The target is the fluoride-specific ion channel FluC from Gammaproteobacteria.

Target sequence: MNIVPQGVILYCYIAAGGAIGACLRYFCTTTIDSWFGKNMPFGTLAVNVVGSFALVTLYGFIERNELTDSPFRALIGVGLLGAFTTFSTFSVETLTLLENELWLKAIANIFLNVGACLSAGWLAIELMKG

Starting minibinder sequence: DEKLIRLRKEGNEFFDRLIRFLERITDDAYENGESPELIEELTDILNFVKEMQKFPIFQLTFAIADKEANQ

Predicted complex (target, then binder):
Amino acid sequence: MNIVPQGVILYCYIAAGGAIGACLRYFCTTTIDSWFGKNMPFGTLAVNVVGSFALVTLYGFIERNELTDSPFRALIGVGLLGAFTTFSTFSVETLTLLENELWLKAIANIFLNVGACLSAGWLAIELMKG
Amino acid sequence: DEKLIRLRKEGNEFFDRLIRFLERITDDAYENGESPELIEELTDILNFVKEMQKFPIFQLTFAIADKEANQ
Repeated sequence: MNIVPQGVILYCYIAAGGAIGACLRYFCTTTIDSWFGKNMPFGTLAVNVVGSFALVTLYGFIERNELTDSPFRALIGVGLLGAFTTFSTFSVETLTLLENELWLKAIANIFLNVGACLSAGWLAIELMKG
Repeated sequence: DEKLIRLRKEGNEFFDRLIRFLERITDDAYENGESPELIEELTDILNFVKEMQKFPIFQLTFAIADKEANQ
């Protein structure tokens, strides 16, 4: 009988979640950008805000023992939501705005991504109190 | 859910205030003869904020952000 080491199982969960999350991010950002145009990177903001809300909610359920740590932390938290949100795309999009001398858009993008994601996490905490 | 309905209303009120503020800044920029590039940036930001207001997640998120700013 071959028993798979726990570390290998965790990486499999992360990989499966990550593949799904990356594909889902690409689909969501591409679709959102097609709806709202490329003047501001709305797609990246949307996935980051939704992902931040979802991650805080997930960890809250795990901490309250309403979901098991395994596999949900690895599969959904680290894998899916980790790949669904993106700081690197946000960074590239902000640098592109700066390179094109669109200073107000760059500043707005920075404050919105950081502020809205933190506020979304706080919203999740508030909703879990009720 | 009464809590969610109240938060969405508060978020929409925050968005209305923010949009009015951005509209005033954009109008002032136009009246003062600011560069077309600046006016375009302000207009794009205004439209972006209007699109955010259409979605419940942003309504709720910005109700929380407004609460934190007023504490």

All structures and binding effects here are computed estimates that only experiments could confirm.

For the binder's E37K variant, binding to the target probably improves over the start. In helix 2, E37 has no steady partner, whereas K37 forms a salt bridge with target E101, hydrogen-bonds to the backbone of N100 and E101, and rests against E101 and L102. A long, positive side chain appears to suit this acidic loop. The replacement is carried forward.

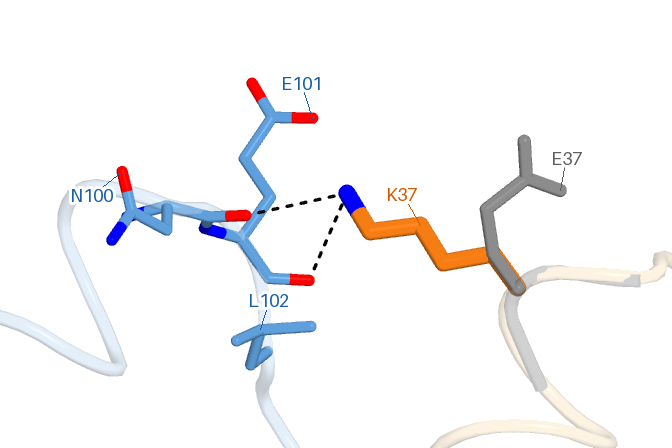
E37K, with the old side chain in gray, the new one in orange, and target N100, E101 and L102 in blue. In every panel, a dashed line is a polar contact in that particular model; only those that persist from model to model count as bonds in the text.

Should I64W be made, recognition of the target is predicted to deteriorate. I64, in binder helix 3, lies against target W122 and L123. Tryptophan keeps L123 but trades W122 for E126, while binder L4, L60 and F62 each lose a contact. The bulky ring may push its neighbors off the target, and I64 stays.

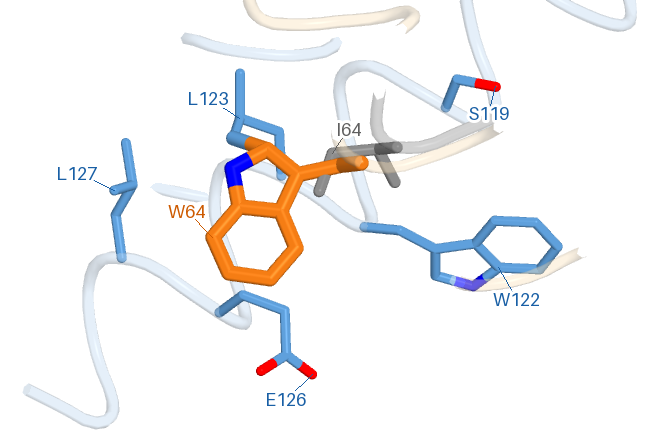
I64W beside target S119, W122, L123, E126 and L127.

F62K likely disfavors complex formation to a large degree. F62, in binder helix 3, covers target L112 and A116, and with lysine the binder can no longer be placed reliably. The probable cost is losing an aromatic ring and putting a charge against a nonpolar patch. F62 is retained.

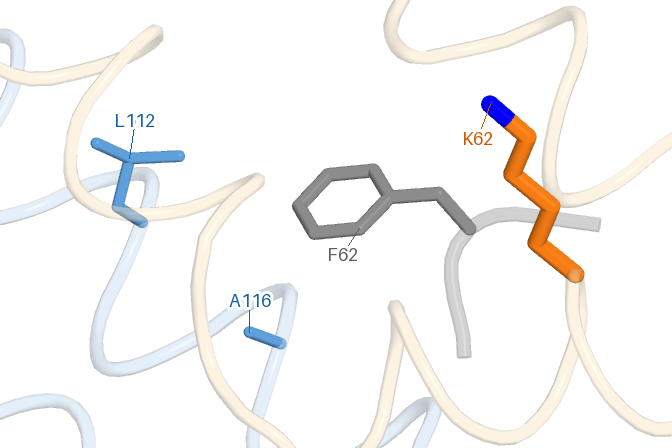
F62K laid onto the earlier design's pose, with target L112 and A116.

If L7V is introduced, the predicted verdict for binding is severe impairment. L7, in binder helix 1, only grazes target L123, yet the valine variant has no dependable bound structure. So faint a contact does not explain the loss, though a shorter, beta-branched side chain might weaken the binder's own fold. L7 stays.

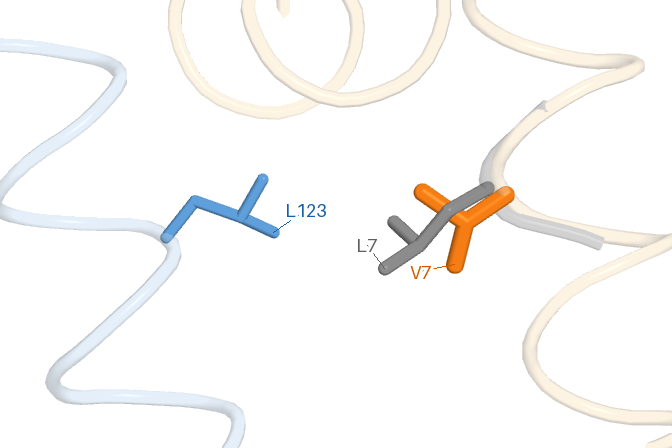
L7V near target L123.

E51W yields a binder expected to grip the target less firmly than the best design so far. E51, in helix 2, touches target F36, and tryptophan adds I32, W35 and A46. However, binder D44, I45 and M52 lose target N39, A108 and L112, respectively. Accommodating the ring may shift the rest of the helix, and the replacement is dropped.

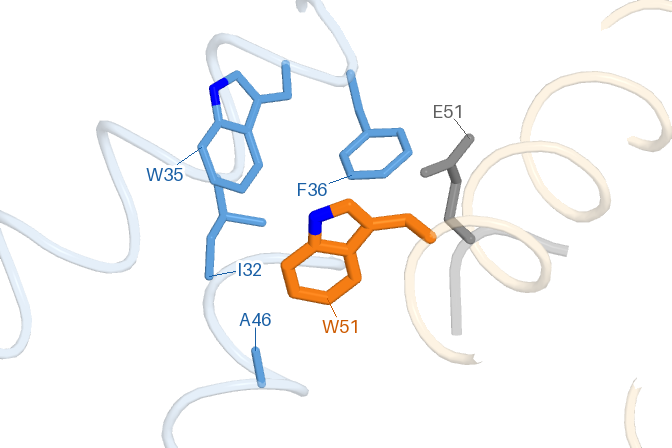
E51W with target I32, W35, F36 and A46.

Scored I45V. Predicted verdict: loss. Valine at this helix 2 position meets the same target residues as isoleucine, L104, K105 and A108, but binder L38 loses target L104 and binder F62 loses target L112. The smaller side chain plausibly loosens the surrounding fit. I45 is kept.

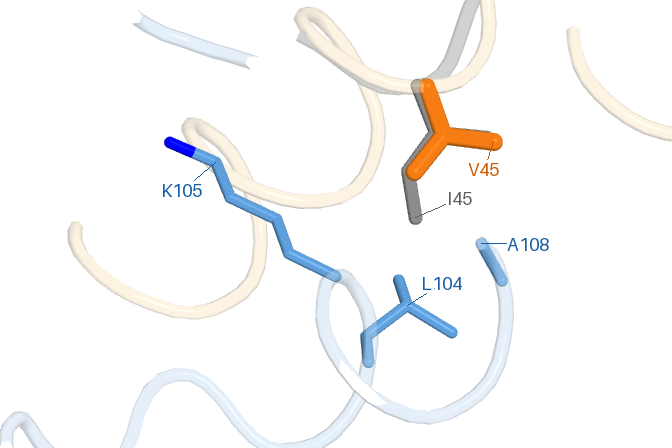
I45V with target L104, K105 and A108.

For the T61D variant, binding to the target probably deteriorates sharply. T61, in binder helix 3, nestles against target A116, S119 and A120, while aspartate gives no trustworthy model of the complex. These small target residues allow a close approach, which would probably bury the carboxylate without a compensating charge. T61 remains.

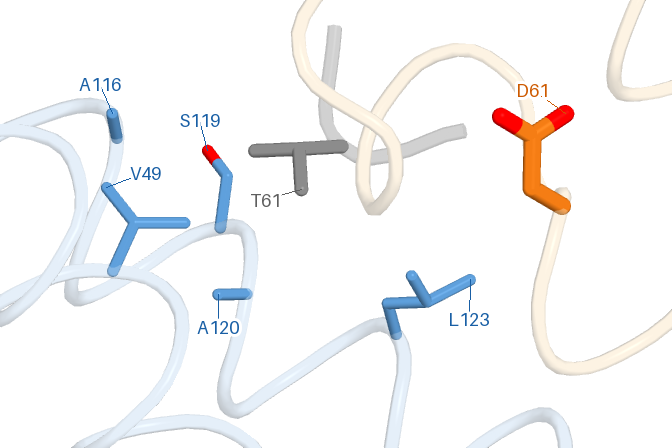
T61D laid onto the earlier design's pose, with target V49, A116, S119, A120 and L123.

Should L38I and F48M be made together, recognition of the target is expected to improve. Both sit in binder helix 2. L38 rests on target L104, which I38 only brushes. M48 keeps the contacts of F48 with target M40 and F42 but gives up L45 and L112, and binder I45 gains target M40. Flexible methionine may let the helix settle better, but the contacts do not clearly explain the gain, and neither replacement can be credited alone. Both are carried forward.

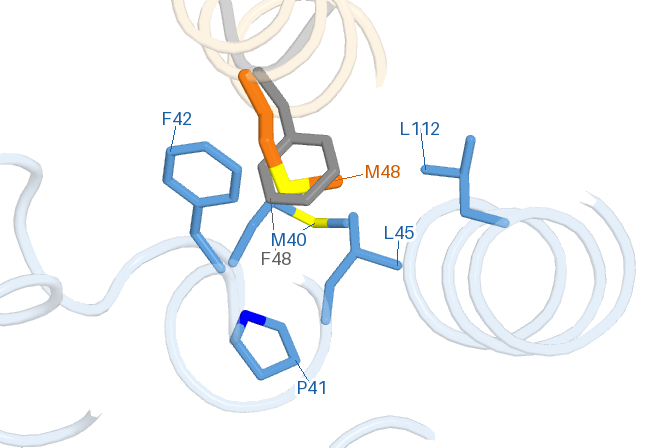
F48M with target M40, P41, F42, L45 and L112.

K37Y likely disfavors complex formation. Tyrosine finds no lasting partner, giving up lysine's salt bridge to target E101, its hydrogen bonds to the loop backbone and its contact with L102. Binder M48 gains target L112, apparently too little to compensate. This supports the value of a positive charge here, and K37 stays.

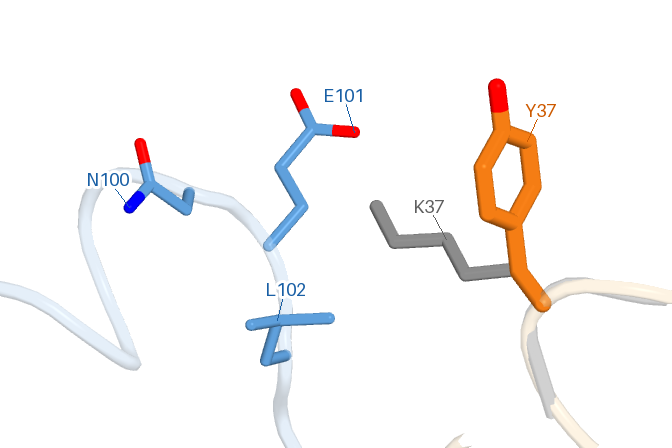
K37Y with target N100, E101 and L102.

If L60M is introduced, the computed verdict for binding is improvement. Both side chains reach from binder helix 3 to target L123, so the contacts leave the gain unexplained. Unbranched methionine may simply conform better to that leucine. M60 joins the best design so far.

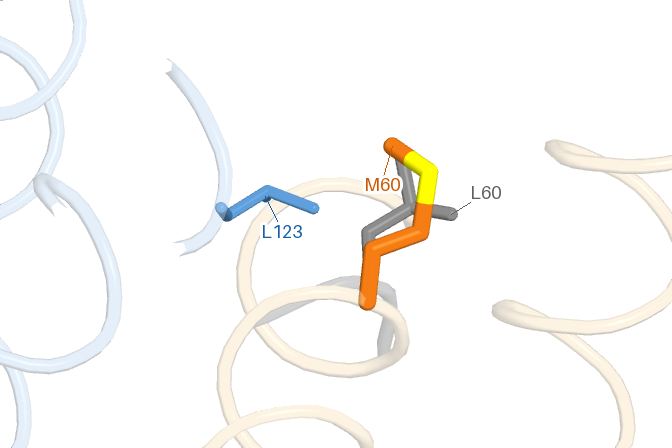
L60M beside target L123.

F58M yields a binder predicted to hold the target less firmly than the best design so far. F58, in helix 3, spans target F42, A46 and V49, whereas methionine reaches only V49. Although binder F55 picks up target F42, a broad ring seems to fill this hydrophobic site better than a slender chain. F58 is kept.

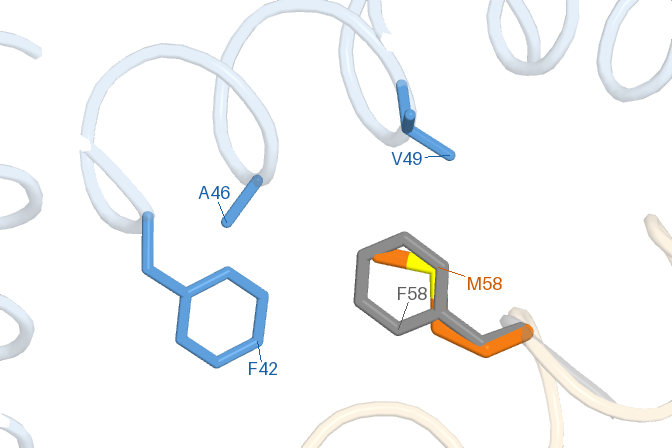
F58M with target F42, A46 and V49.

Scored A65N. Computed verdict: loss. A65, in binder helix 3, scarcely reaches target S119, and asparagine forms a hydrogen bond to it. Binder M52 and F55 gain target L112 and F42, respectively, while binder F62 loses L112. The new bond may not repay the cost of stripping water from the amide and disturbing F62. A65 stays.

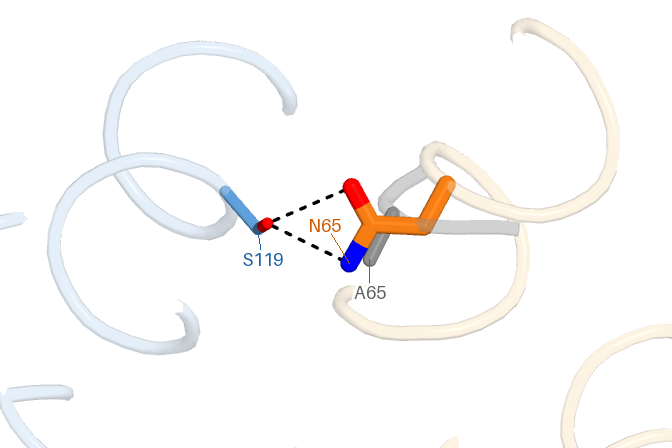
A65N beside target S119.

For the E51A variant, binding to the target probably improves. Alanine keeps the contact with target F36 and adds F42, while binder F55 gains target F42 and binder F58 gains target L45. Given the earlier loss with tryptophan, the position seems to suit a side chain that is small as well as uncharged, letting nearby rings close in. A51 is carried forward.

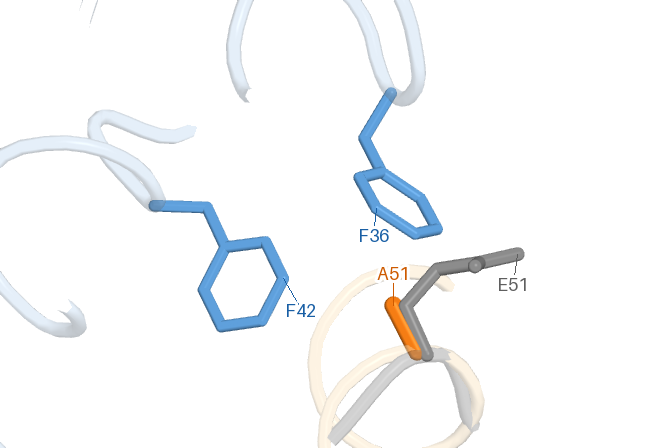
E51A with target F36 and F42.

Should F58K be made, recognition of the target is predicted to deteriorate greatly. Binder F58 now contacts target F42, L45, A46 and V49, and the lysine variant has no credible bound arrangement. Like methionine, lysine lacks the ring, but it also brings charge to a hydrophobic site, which may explain its larger penalty. F58 remains.

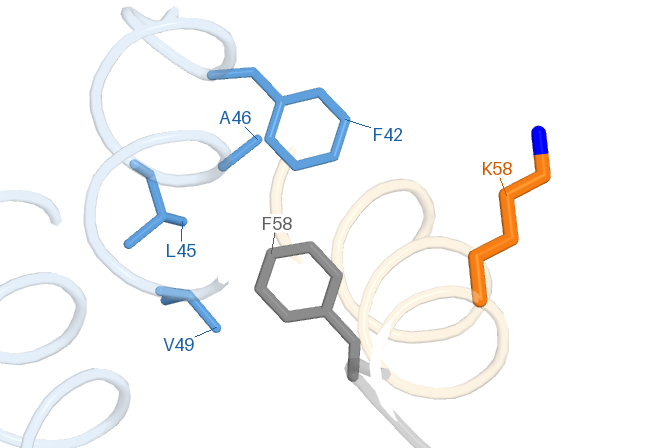
F58K laid onto the earlier design's pose, with target F42, L45, A46 and V49.

E41V likely works strongly against complex formation. E41, in binder helix 2, lies against target L102, L104 and K105 and hydrogen-bonds to the backbone of W103, L104 and K105, apparently capping the start of a target helix. Valine's side chain cannot accept such bonds, and the binder's placement becomes uncertain. E41 is retained.

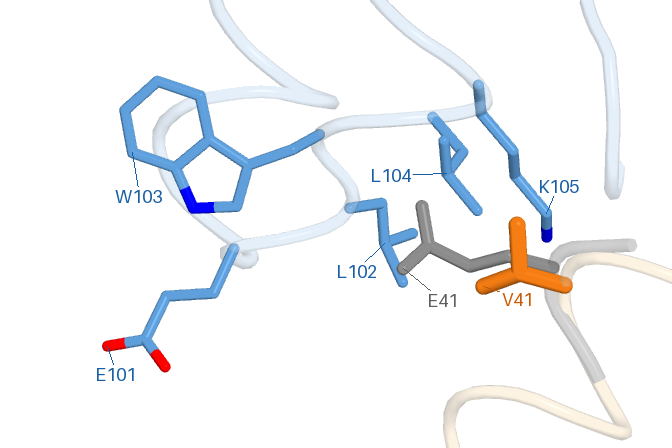
E41V with target E101, L102, W103, L104 and K105.

If E41D is introduced, the expected verdict for binding is major impairment. Aspartate still touches target L102, L104 and K105 and adds a salt bridge to K105, but the backbone hydrogen bonds disappear. Binder M48 gains target L45, and binder I45 loses target M40. Charge alone seems insufficient without glutamate's reach, and E41 stays.

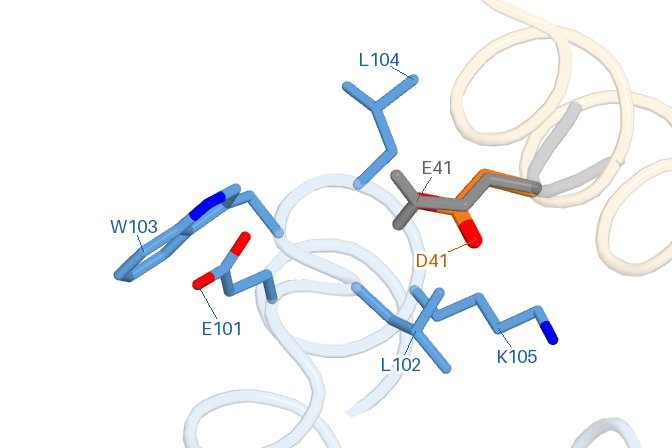
E41D with target E101, L102, W103, L104 and K105.

D44W yields a binder modelled to grip the target far less firmly than the best design so far. D44, in helix 2, touches target N39 and forms a salt bridge with K105. Tryptophan instead hydrogen-bonds to the N39 backbone and leans on target M40, P41 and K105. Binder E40 takes over the salt bridge, but binder I45 loses target M40 and K105, suggesting that the ring crowds out its neighbor. D44 is kept.

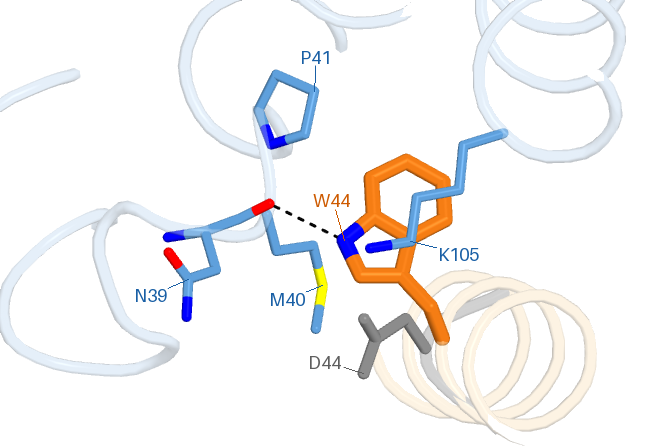
D44W with target N39, M40, P41 and K105.

Scored M48G. Predicted verdict: heavy loss. Binder M48 sits against target M40 and F42, and with glycine no convincing complex emerges. Removing the side chain probably leaves a gap, and glycine's flexibility may also destabilize helix 2. M48 stays.

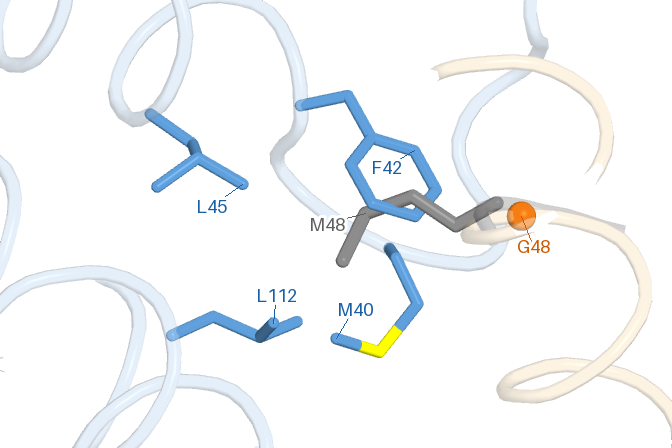
M48G with target M40, F42, L45 and L112.

The best design overall carries E37K, L38I, F48M, E51A and L60M. It has a confidently modelled interface and is predicted to bind far better than the start.

Final sequence: DEKLIRLRKEGNEFFDRLIRFLERITDDAYENGESPKIIEELTDILNMVKAMQKFPIFQMTFAIADKEANQ

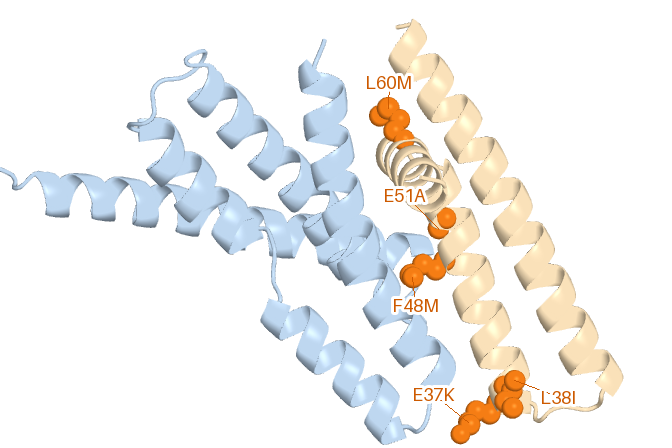
The final complex, with the target in pale blue, the binder in pale orange, and side chains that differ from the start as orange spheres.

Against FluC, the predictions favor a largely hydrophobic face on binder helices 2 and 3, with precisely placed charges at one end. K37 pairs with target E101, D44 pairs with target K105, and E41 appears to need glutamate's full length to reach the backbone of target W103 to K105. Further along helix 2, they favor isoleucine at 45, a substantial nonpolar side chain at 48 (methionine, as tested alongside I38) and a small one at 51. On helix 3, they favor aromatic rings at 58 and 62, methionine at 60, compact, uncharged threonine at 61, isoleucine at 64 and alanine at 65. Binder L7 is worth keeping despite its faint contact.

The predictions argue against charge at binder positions 58, 61 and 62, shorter side chains at 7, 41 and 45, glycine at 48, and tryptophan at 44, 51 and 64. New contacts made by a bulky residue are not expected to help when neighboring residues lose theirs.